The target is a thiol-disulfide isomerase from a Verrucomicrobiales bacterium, possibly just one domain of it.

Target sequence: MRWIALAPLALLLACLPTVEHAEGDWGVNLDDALKAAAENNRGVLLDFTGSDWCPPCQALHRRVLSTKPFVDYADENLELVLVDFPRRNPLPKKQAEANAALAKQFNVNGFPVLLLLDATGKERTRLDGYGGEEAEDIIRWLEKNRAK

Starting minibinder sequence: EDYYVPGFEYFRIKLVNSDDDKSRYRVYVRDKNGKEYMYFFVVRNNEIIKVFSNDDDDDDDDELKKLVIKIFYEIILR

In silico complex, binder last:
Amino acid sequence: MRWIALAPLALLLACLPTVEHAEGDWGVNLDDALKAAAENNRGVLLDFTGSDWCPPCQALHRRVLSTKPFVDYADENLELVLVDFPRRNPLPKKQAEANAALAKQFNVNGFPVLLLLDATGKERTRLDGYGGEEAEDIIRWLEKNRAK
Amino acid sequence: EDYYVPGFEYFRIKLVNSDDDKSRYRVYVRDKNGKEYMYFFVVRNNEIIKVFSNDDDDDDDDELKKLVIKIFYEIILR
């Protein structure tokens, strides 16, 4: 009897890559985020977005902000603030007015914008528009600008 | 910028950002039926190195994607 050639186990180890998704702990109040950031020595990341109408905003969320690598980074290093401008499911009036005031305060005129603040509320940097960056690109950009 | 492209109601190319290595574009198109699409293009050294749609990595929507790639090349890279 001849032994059947076994397929090398390495073919199974070259198996399919998996993309894990998660949701960050997104708040809606900048002042609360700034307080938490100061207590925990973190940055604050604002996402100015149009969640239900803005295609590049939706791509940013799907490809970066809802990925495990991003969420893991954010859980350790950031307070997250969603500044949404939906068109189909209106926000409560007070929240909509607060979001509009933030866009005016930071001179945000289009979406998406990722805006990185330090714990005192001072802008460190921003990403104006989404060009298809991967989660790793965004994490690297955040760490570079947060640590300085 | 908007471009006149036969076969499309709307064809817009936006440069989103560039660094020392790459330039990143968004391409918006509306076909004759009024359906809208958005693509990401990554360019390095005057070559397209990556193209994908906003609806994940849709690798089976290739006839429109191939046409959009050809048009982008002729407008931006030629």

All structures and effects on binding described here come from computer prediction, and none from laboratory measurement.

The first mutant combines V16A, Y28N and D57N, and it comes out behind the starting design in the prediction. The binder's loop residue V16 lies against the target's G129, Y130 and G131, whereas the shorter alanine only grazes this stretch. Y28 gives up a faint contact with the target's P56, and position 57 has no lasting partner either way. Lost packing is a plausible cause, though the changes cannot be judged separately. The starting design remains the incumbent, the best so far on which each new mutant is built.

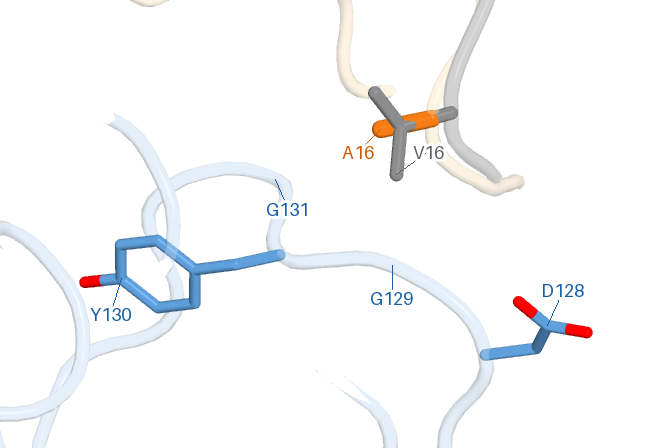
V16A beside target residues D128 to G131, with the old side chain in gray, the new one in orange and the target's residues in blue. Dashes in these pictures mark polar contacts in a single prediction; the description keeps to bonds found in a majority of the models.

F52V is predicted to diminish binding sharply. From the binder's fourth strand, F52 rests on the target's R63 and G132, spanning a helix and a loop. With valine, no reliable bound arrangement emerges. A short, branched side chain may fit this spot poorly, and F52 stays.

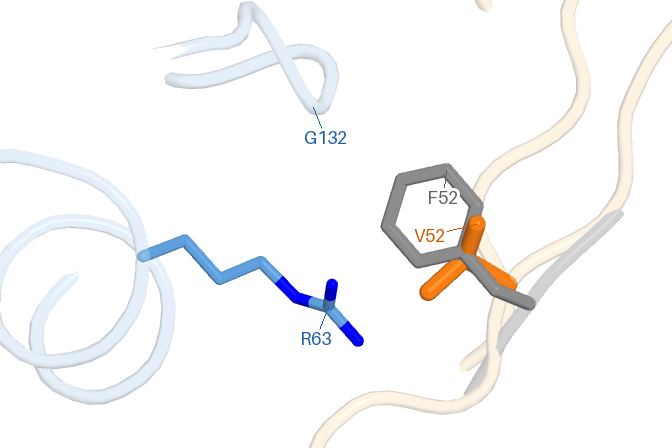
F52V, overlaid on the earlier design's pose, near the target's R63 and G132.

With R26N, the modelled interface improves. On the binder's second strand, arginine touches the target's P56 and hydrogen-bonds to the backbone of its Y130. Asparagine gives up the proline contact but keeps the hydrogen bond, which suggests that a compact, neutral side chain supplies it more economically than a long, flexible one. This mutant becomes the incumbent.

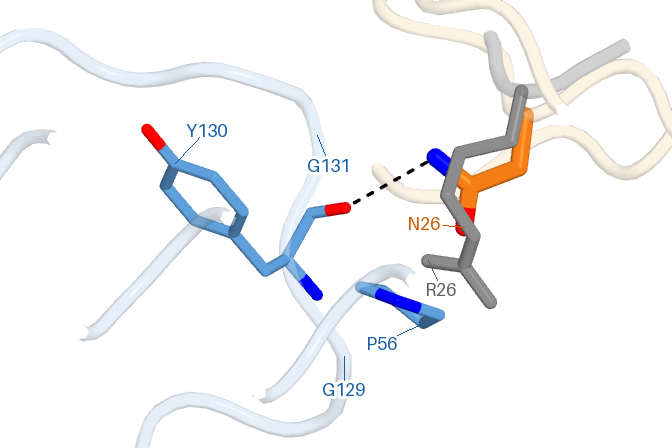
R26N with the target's P56, G129, Y130 and G131.

F52W lowers predicted affinity. Tryptophan covers the target's R63 and G132 as phenylalanine does, but the binder's D56 loses contact with the target's R62. The larger ring may nudge the neighboring binder loop out of place, and it is not kept.

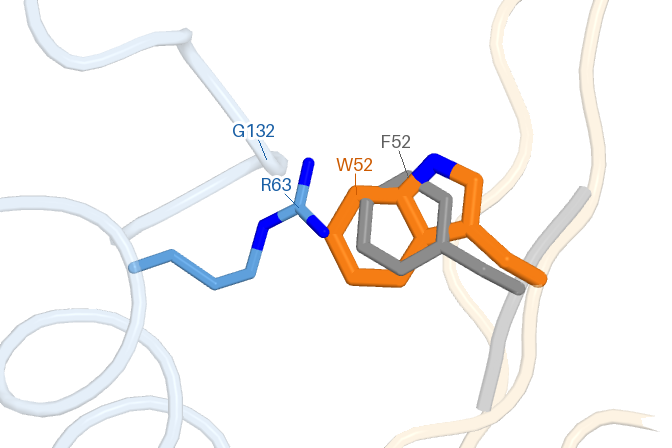
F52W against the target's R63 and G132.

N17R is predicted to be helpful. In this binder loop, asparagine offers only a hydrogen bond to the target's E133. Arginine forms a salt bridge with that glutamate, leans on the target's L127 and hydrogen-bonds to the backbone of D128 and G129. The binder's R24 also gains a hydrogen bond to the target's G131 backbone. Length and positive charge appear to suit this acidic patch, and R17 joins the incumbent.

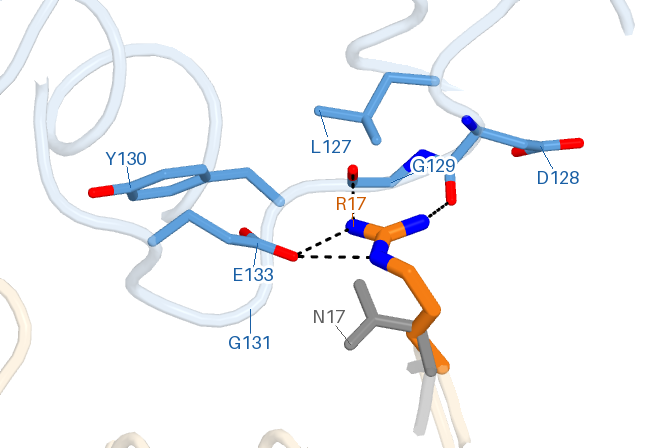
N17R among the target's L127, D128 to G131, and E133.

The mutant carrying N26D, F52Y and D56H falls far behind in the prediction. It has no dependable pose, so new contacts cannot be read. Aspartate cannot donate N26's hydrogen bond to the target's Y130, tyrosine adds a hydroxyl to a packed ring, and histidine removes the charge that pairs with the target's R62. Any of these could matter, and none is retained.

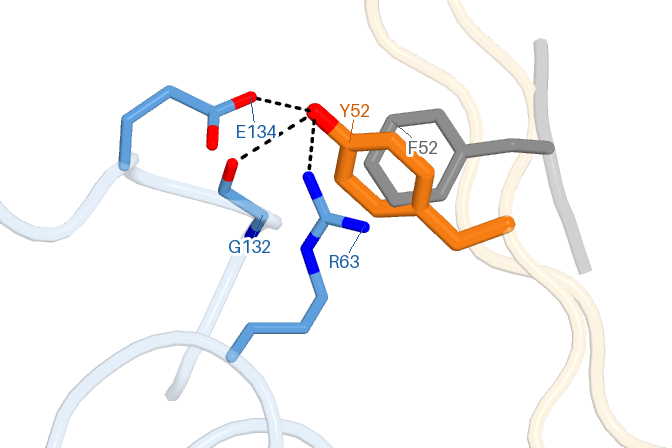
F52Y near the target's R63, G132 and E134.

Y39F is predicted to be harmless. Neither ring at this third-strand position makes lasting contact with the target, so the hydroxyl seems irrelevant to the interface. With nothing gained, the incumbent stands.

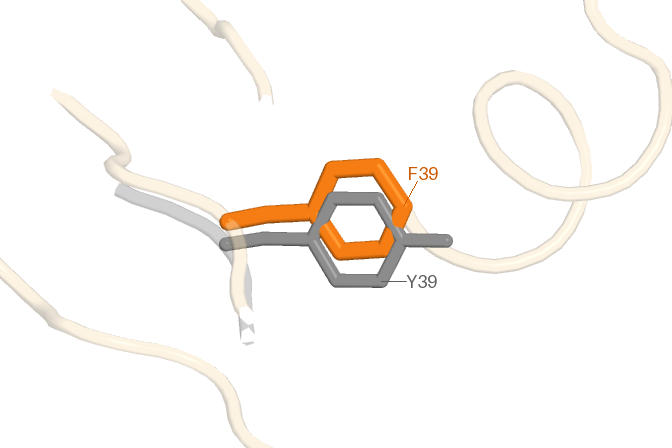
Y39F, with no target residue close enough to be drawn.

N54E leaves predicted affinity about level. This binder loop residue hydrogen-bonds to the target's R62 through its backbone, which glutamate does equally well. The added charge finds no salt bridge, and the change is set aside.

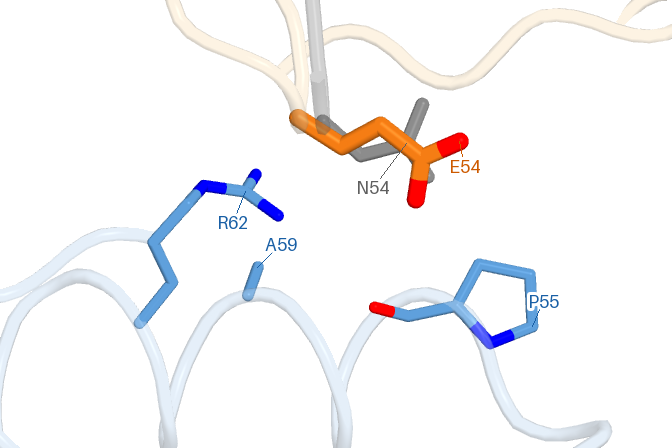
N54E near the target's P55, A59 and R62.

D56E also makes little difference to the prediction. The loop aspartate's salt bridge to the target's R62 becomes a simple packing contact with the longer glutamate. That particular charge pair therefore looks dispensable, though the incumbent keeps D56.

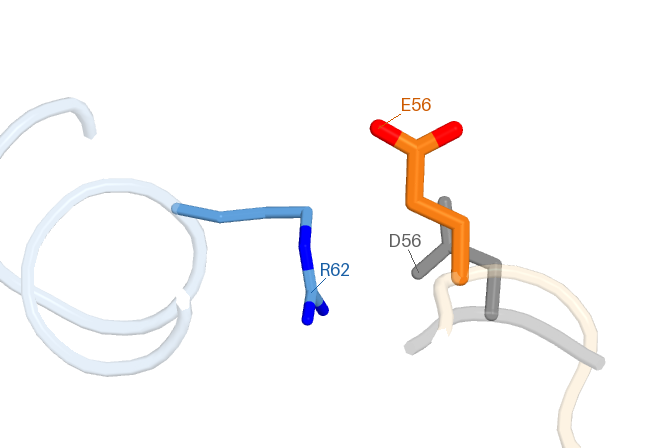
D56E beside the target's R62.

Together, N26K, K50Y and D55T are predicted to be very harmful, and the binder finds no convincing placement. Tyrosine removes the fourth-strand salt bridge between K50 and the target's E134, even as it relieves a like-charge approach to the target's R63. Lysine may disturb N26's hydrogen bond, while D55 only brushes the target's R62 to begin with. The cause cannot be isolated, and the mutant is dropped.

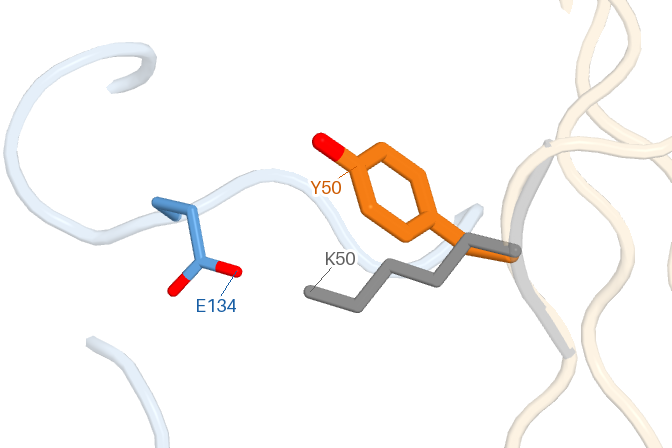
K50Y, overlaid on the earlier design's pose, near the target's E134.

With V16T, R17Y and D55L, the modelled interface deteriorates badly, leaving no trustworthy pose. Tyrosine cannot reproduce R17's salt bridge with the target's E133, and threonine adds polarity where V16 meets the target's G129 and G131. These seem likelier causes than the loss of the marginal D55, but all are discarded together.

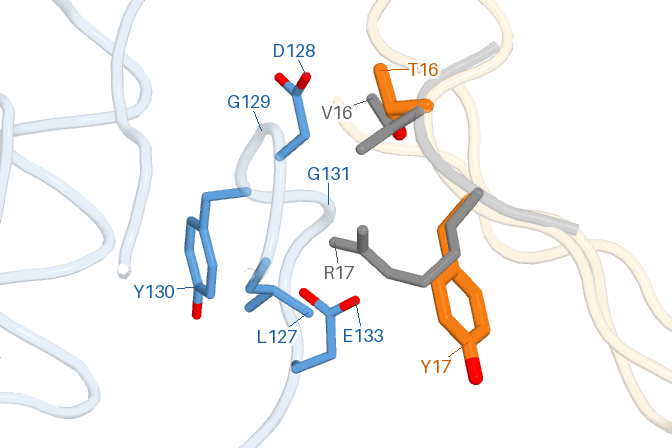
R17Y and V16T, overlaid on the earlier design's pose, by the target's L127, D128 to G131, and E133.

Predicted affinity is much lower for Y28F, F40N and F52E, again without a settled pose. F40, on the binder's third strand, lies across the target's A59, Y130, G131 and G132, next to the patch F52 covers. Glycines leave backbone exposed for a flat ring to rest on, so making both positions polar probably costs more than removing the hydroxyl of the peripheral Y28. The incumbent is unchanged.

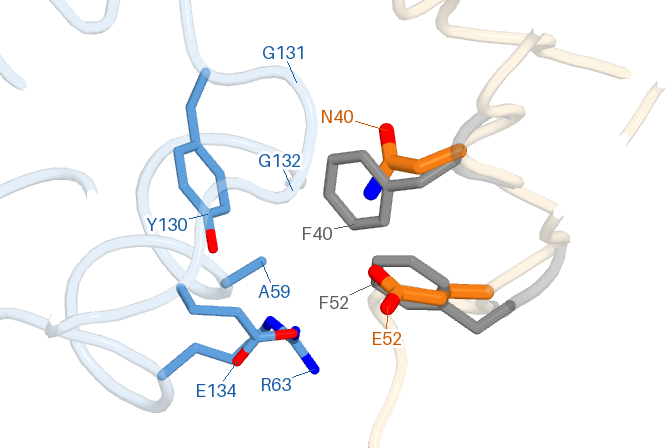
F40N and F52E, overlaid on the earlier design's pose, with the target's A59, R63, Y130 to G132, and E134.

D55E is neutral in the prediction and is not adopted. Either acid at this loop position merely skims the target's R62, so the extra length brings no useful contact.

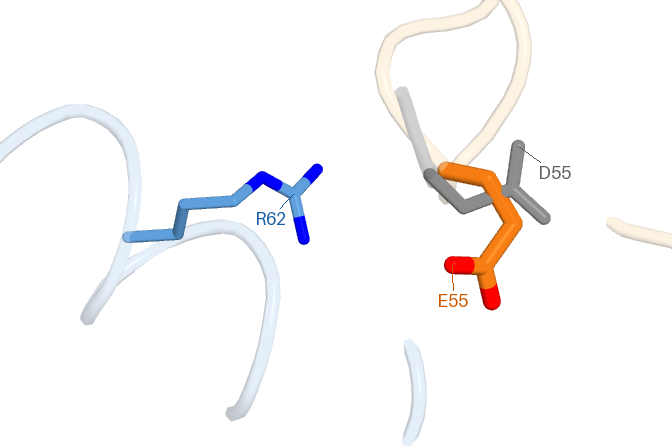
D55E near the target's R62.

N26F is predicted to diminish binding greatly. The ring reaches the target's P56 but cannot hydrogen-bond to the Y130 backbone. Elsewhere, the binder's Y28 gains contact with the target's P55, while M38 leaves the target's P56 and D56 loses its salt bridge. Arginine and asparagine both supply the hydrogen bond, and hydrophobic bulk appears a poor substitute. N26 stays.

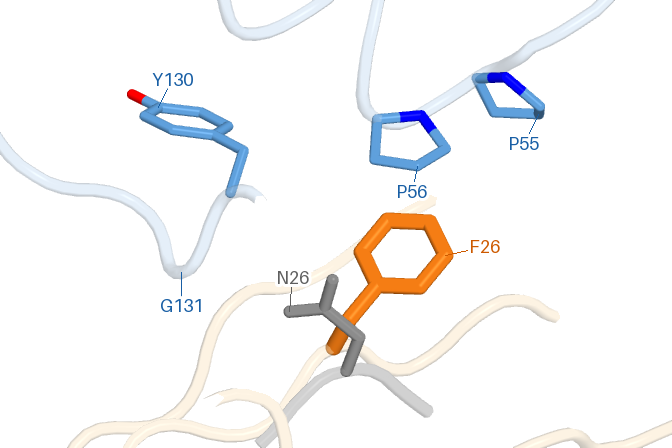
N26F with the target's P55, P56, Y130 and G131.

F52M is predicted to be harmless, without displacing the incumbent. Methionine stays on the target's G132 and lets go of R63. Position 52 thus seems not to need an aromatic ring, perhaps because an unbranched chain can adapt to the surface.

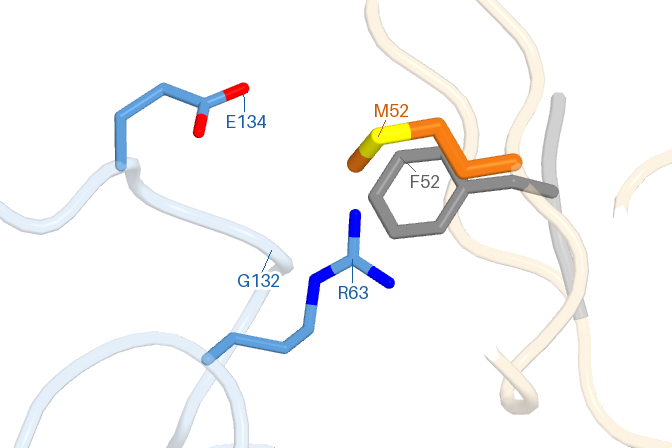
F52M near the target's R63, G132 and E134.

The combination of D19V, M38L and N54D is predicted to boost binding. The loop residue D19 has no lasting partner, whereas valine nestles against the target's L127, E133, D137 and W141 and hydrogen-bonds to E133 through its backbone. L38, on the third strand, covers the target's P55 as well as P56, and D54 replaces a backbone hydrogen bond with a salt bridge to the target's R62.

Nearby, the binder's R17 trades its hydrogen bond to the target's D128 backbone for a salt bridge with that residue. V16 leaves the target's glycines, and the binder's D20 comes close to the like-charged target D137. Swapping an acid for a hydrophobic group on a partly greasy, partly acidic patch is an attractive explanation, but no change is tested alone. All three enter the incumbent.

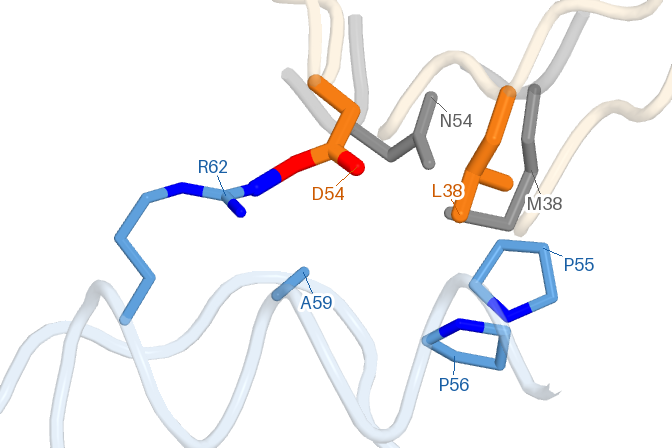
N54D and M38L with the target's P55, P56, A59 and R62.

V19Y, F40H and F52Q come out far behind in the prediction. Tyrosine only grazes the target's E133, perhaps being too large for valine's niche. H40 loses the target's A59, and Q52 loses its G132. V16 returns to the target's G129 to G131, but R17's salt bridge to D128 disappears. Packing thins at several sites at once, and the mutant is rejected.

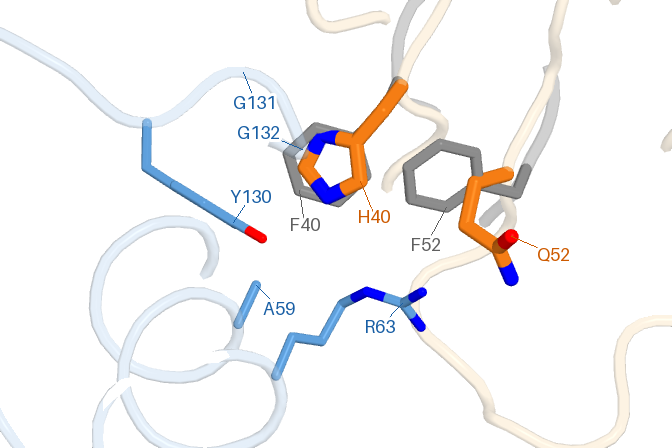
F40H and F52Q with the target's A59, R63 and Y130 to G132.

D20N, R24K and F40I are predicted to be severely harmful, yielding no credible pose. Asparagine should ease the repulsion from the target's D137. However, R24 on the second strand both pairs with the target's E133 and hydrogen-bonds to the G131 backbone, a double role that lysine may struggle to fill. Isoleucine also lacks F40's flat face. The blame cannot be divided, and the incumbent holds.

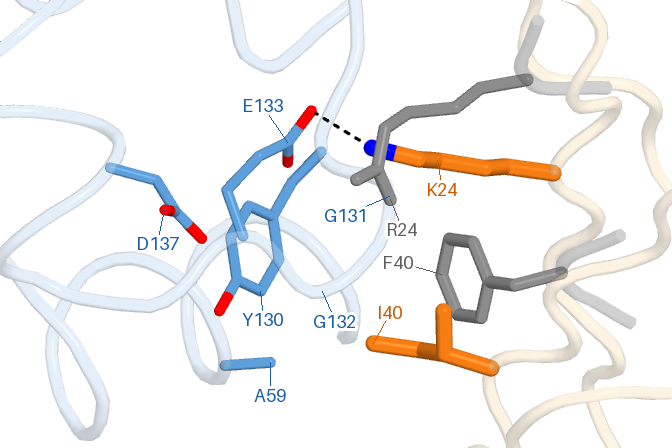
F40I and R24K with the target's A59, Y130 to E133, and D137.

With Y10I, F52S and D56P, predicted affinity is roughly unchanged. Positions 10 and 56 have no lasting target contact before or after, and serine retains only a slight touch on the target's R63. The binder's V16 regains the target's glycines, R17 reverts to a backbone hydrogen bond with D128, and V19 loses some of its hold. The contacts do not explain why serine is tolerated here when valine was not in the starting design. The incumbent is retained.

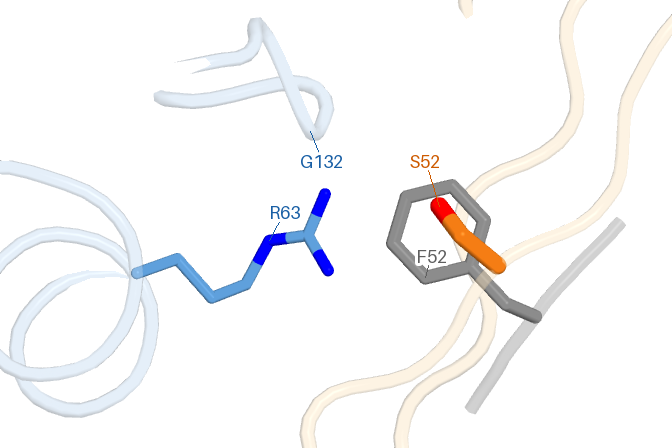
F52S near the target's R63 and G132.

The best design overall carries N17R, D19V, R26N, M38L and N54D, and it comes out far ahead of the start, with a confidently predicted interface.

Final sequence: EDYYVPGFEYFRIKLVRSVDDKSRYNVYVRDKNGKEYLYFFVVRNNEIIKVFSDDDDDDDDDELKKLVIKIFYEIILR

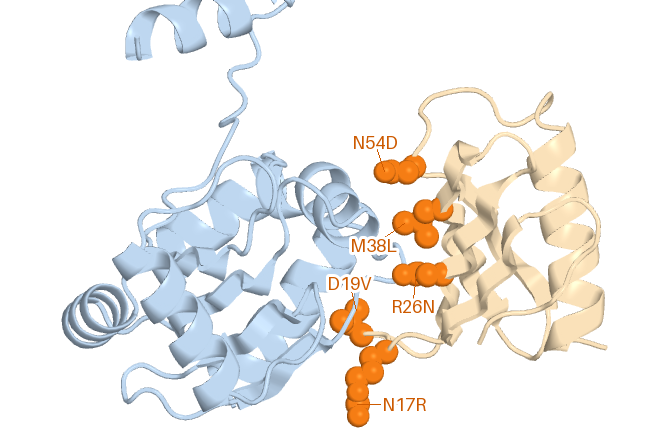
The final complex, with the target in pale blue, the binder in pale orange and side chains that differ from the start as orange spheres.

Along the target's stretch from D128 to E134, the predictions favor positive charges and hydrogen-bond donors: R17 by D128, R24 by E133 and the G131 backbone, K50 by E134, and a compact N26 at the Y130 backbone. They favor hydrophobic packing from V19 against the target's L127 and W141, L38 on its P55 and P56, and F40 across A59 and Y130 to G132, with D54 facing the target's R62. Support for positions 19, 24, 38, 40, 50 and 54 rests on contacts and combined changes, so their individual worth is less certain.

At binder position 52, phenylalanine or methionine serves in the models, and serine passes in one combination. The predictions argue against valine or tryptophan there, against phenylalanine at 26, and against combinations that replace F40 or strip the basic residues. Conservative changes at 39, 55 and 56 are expected to offer little.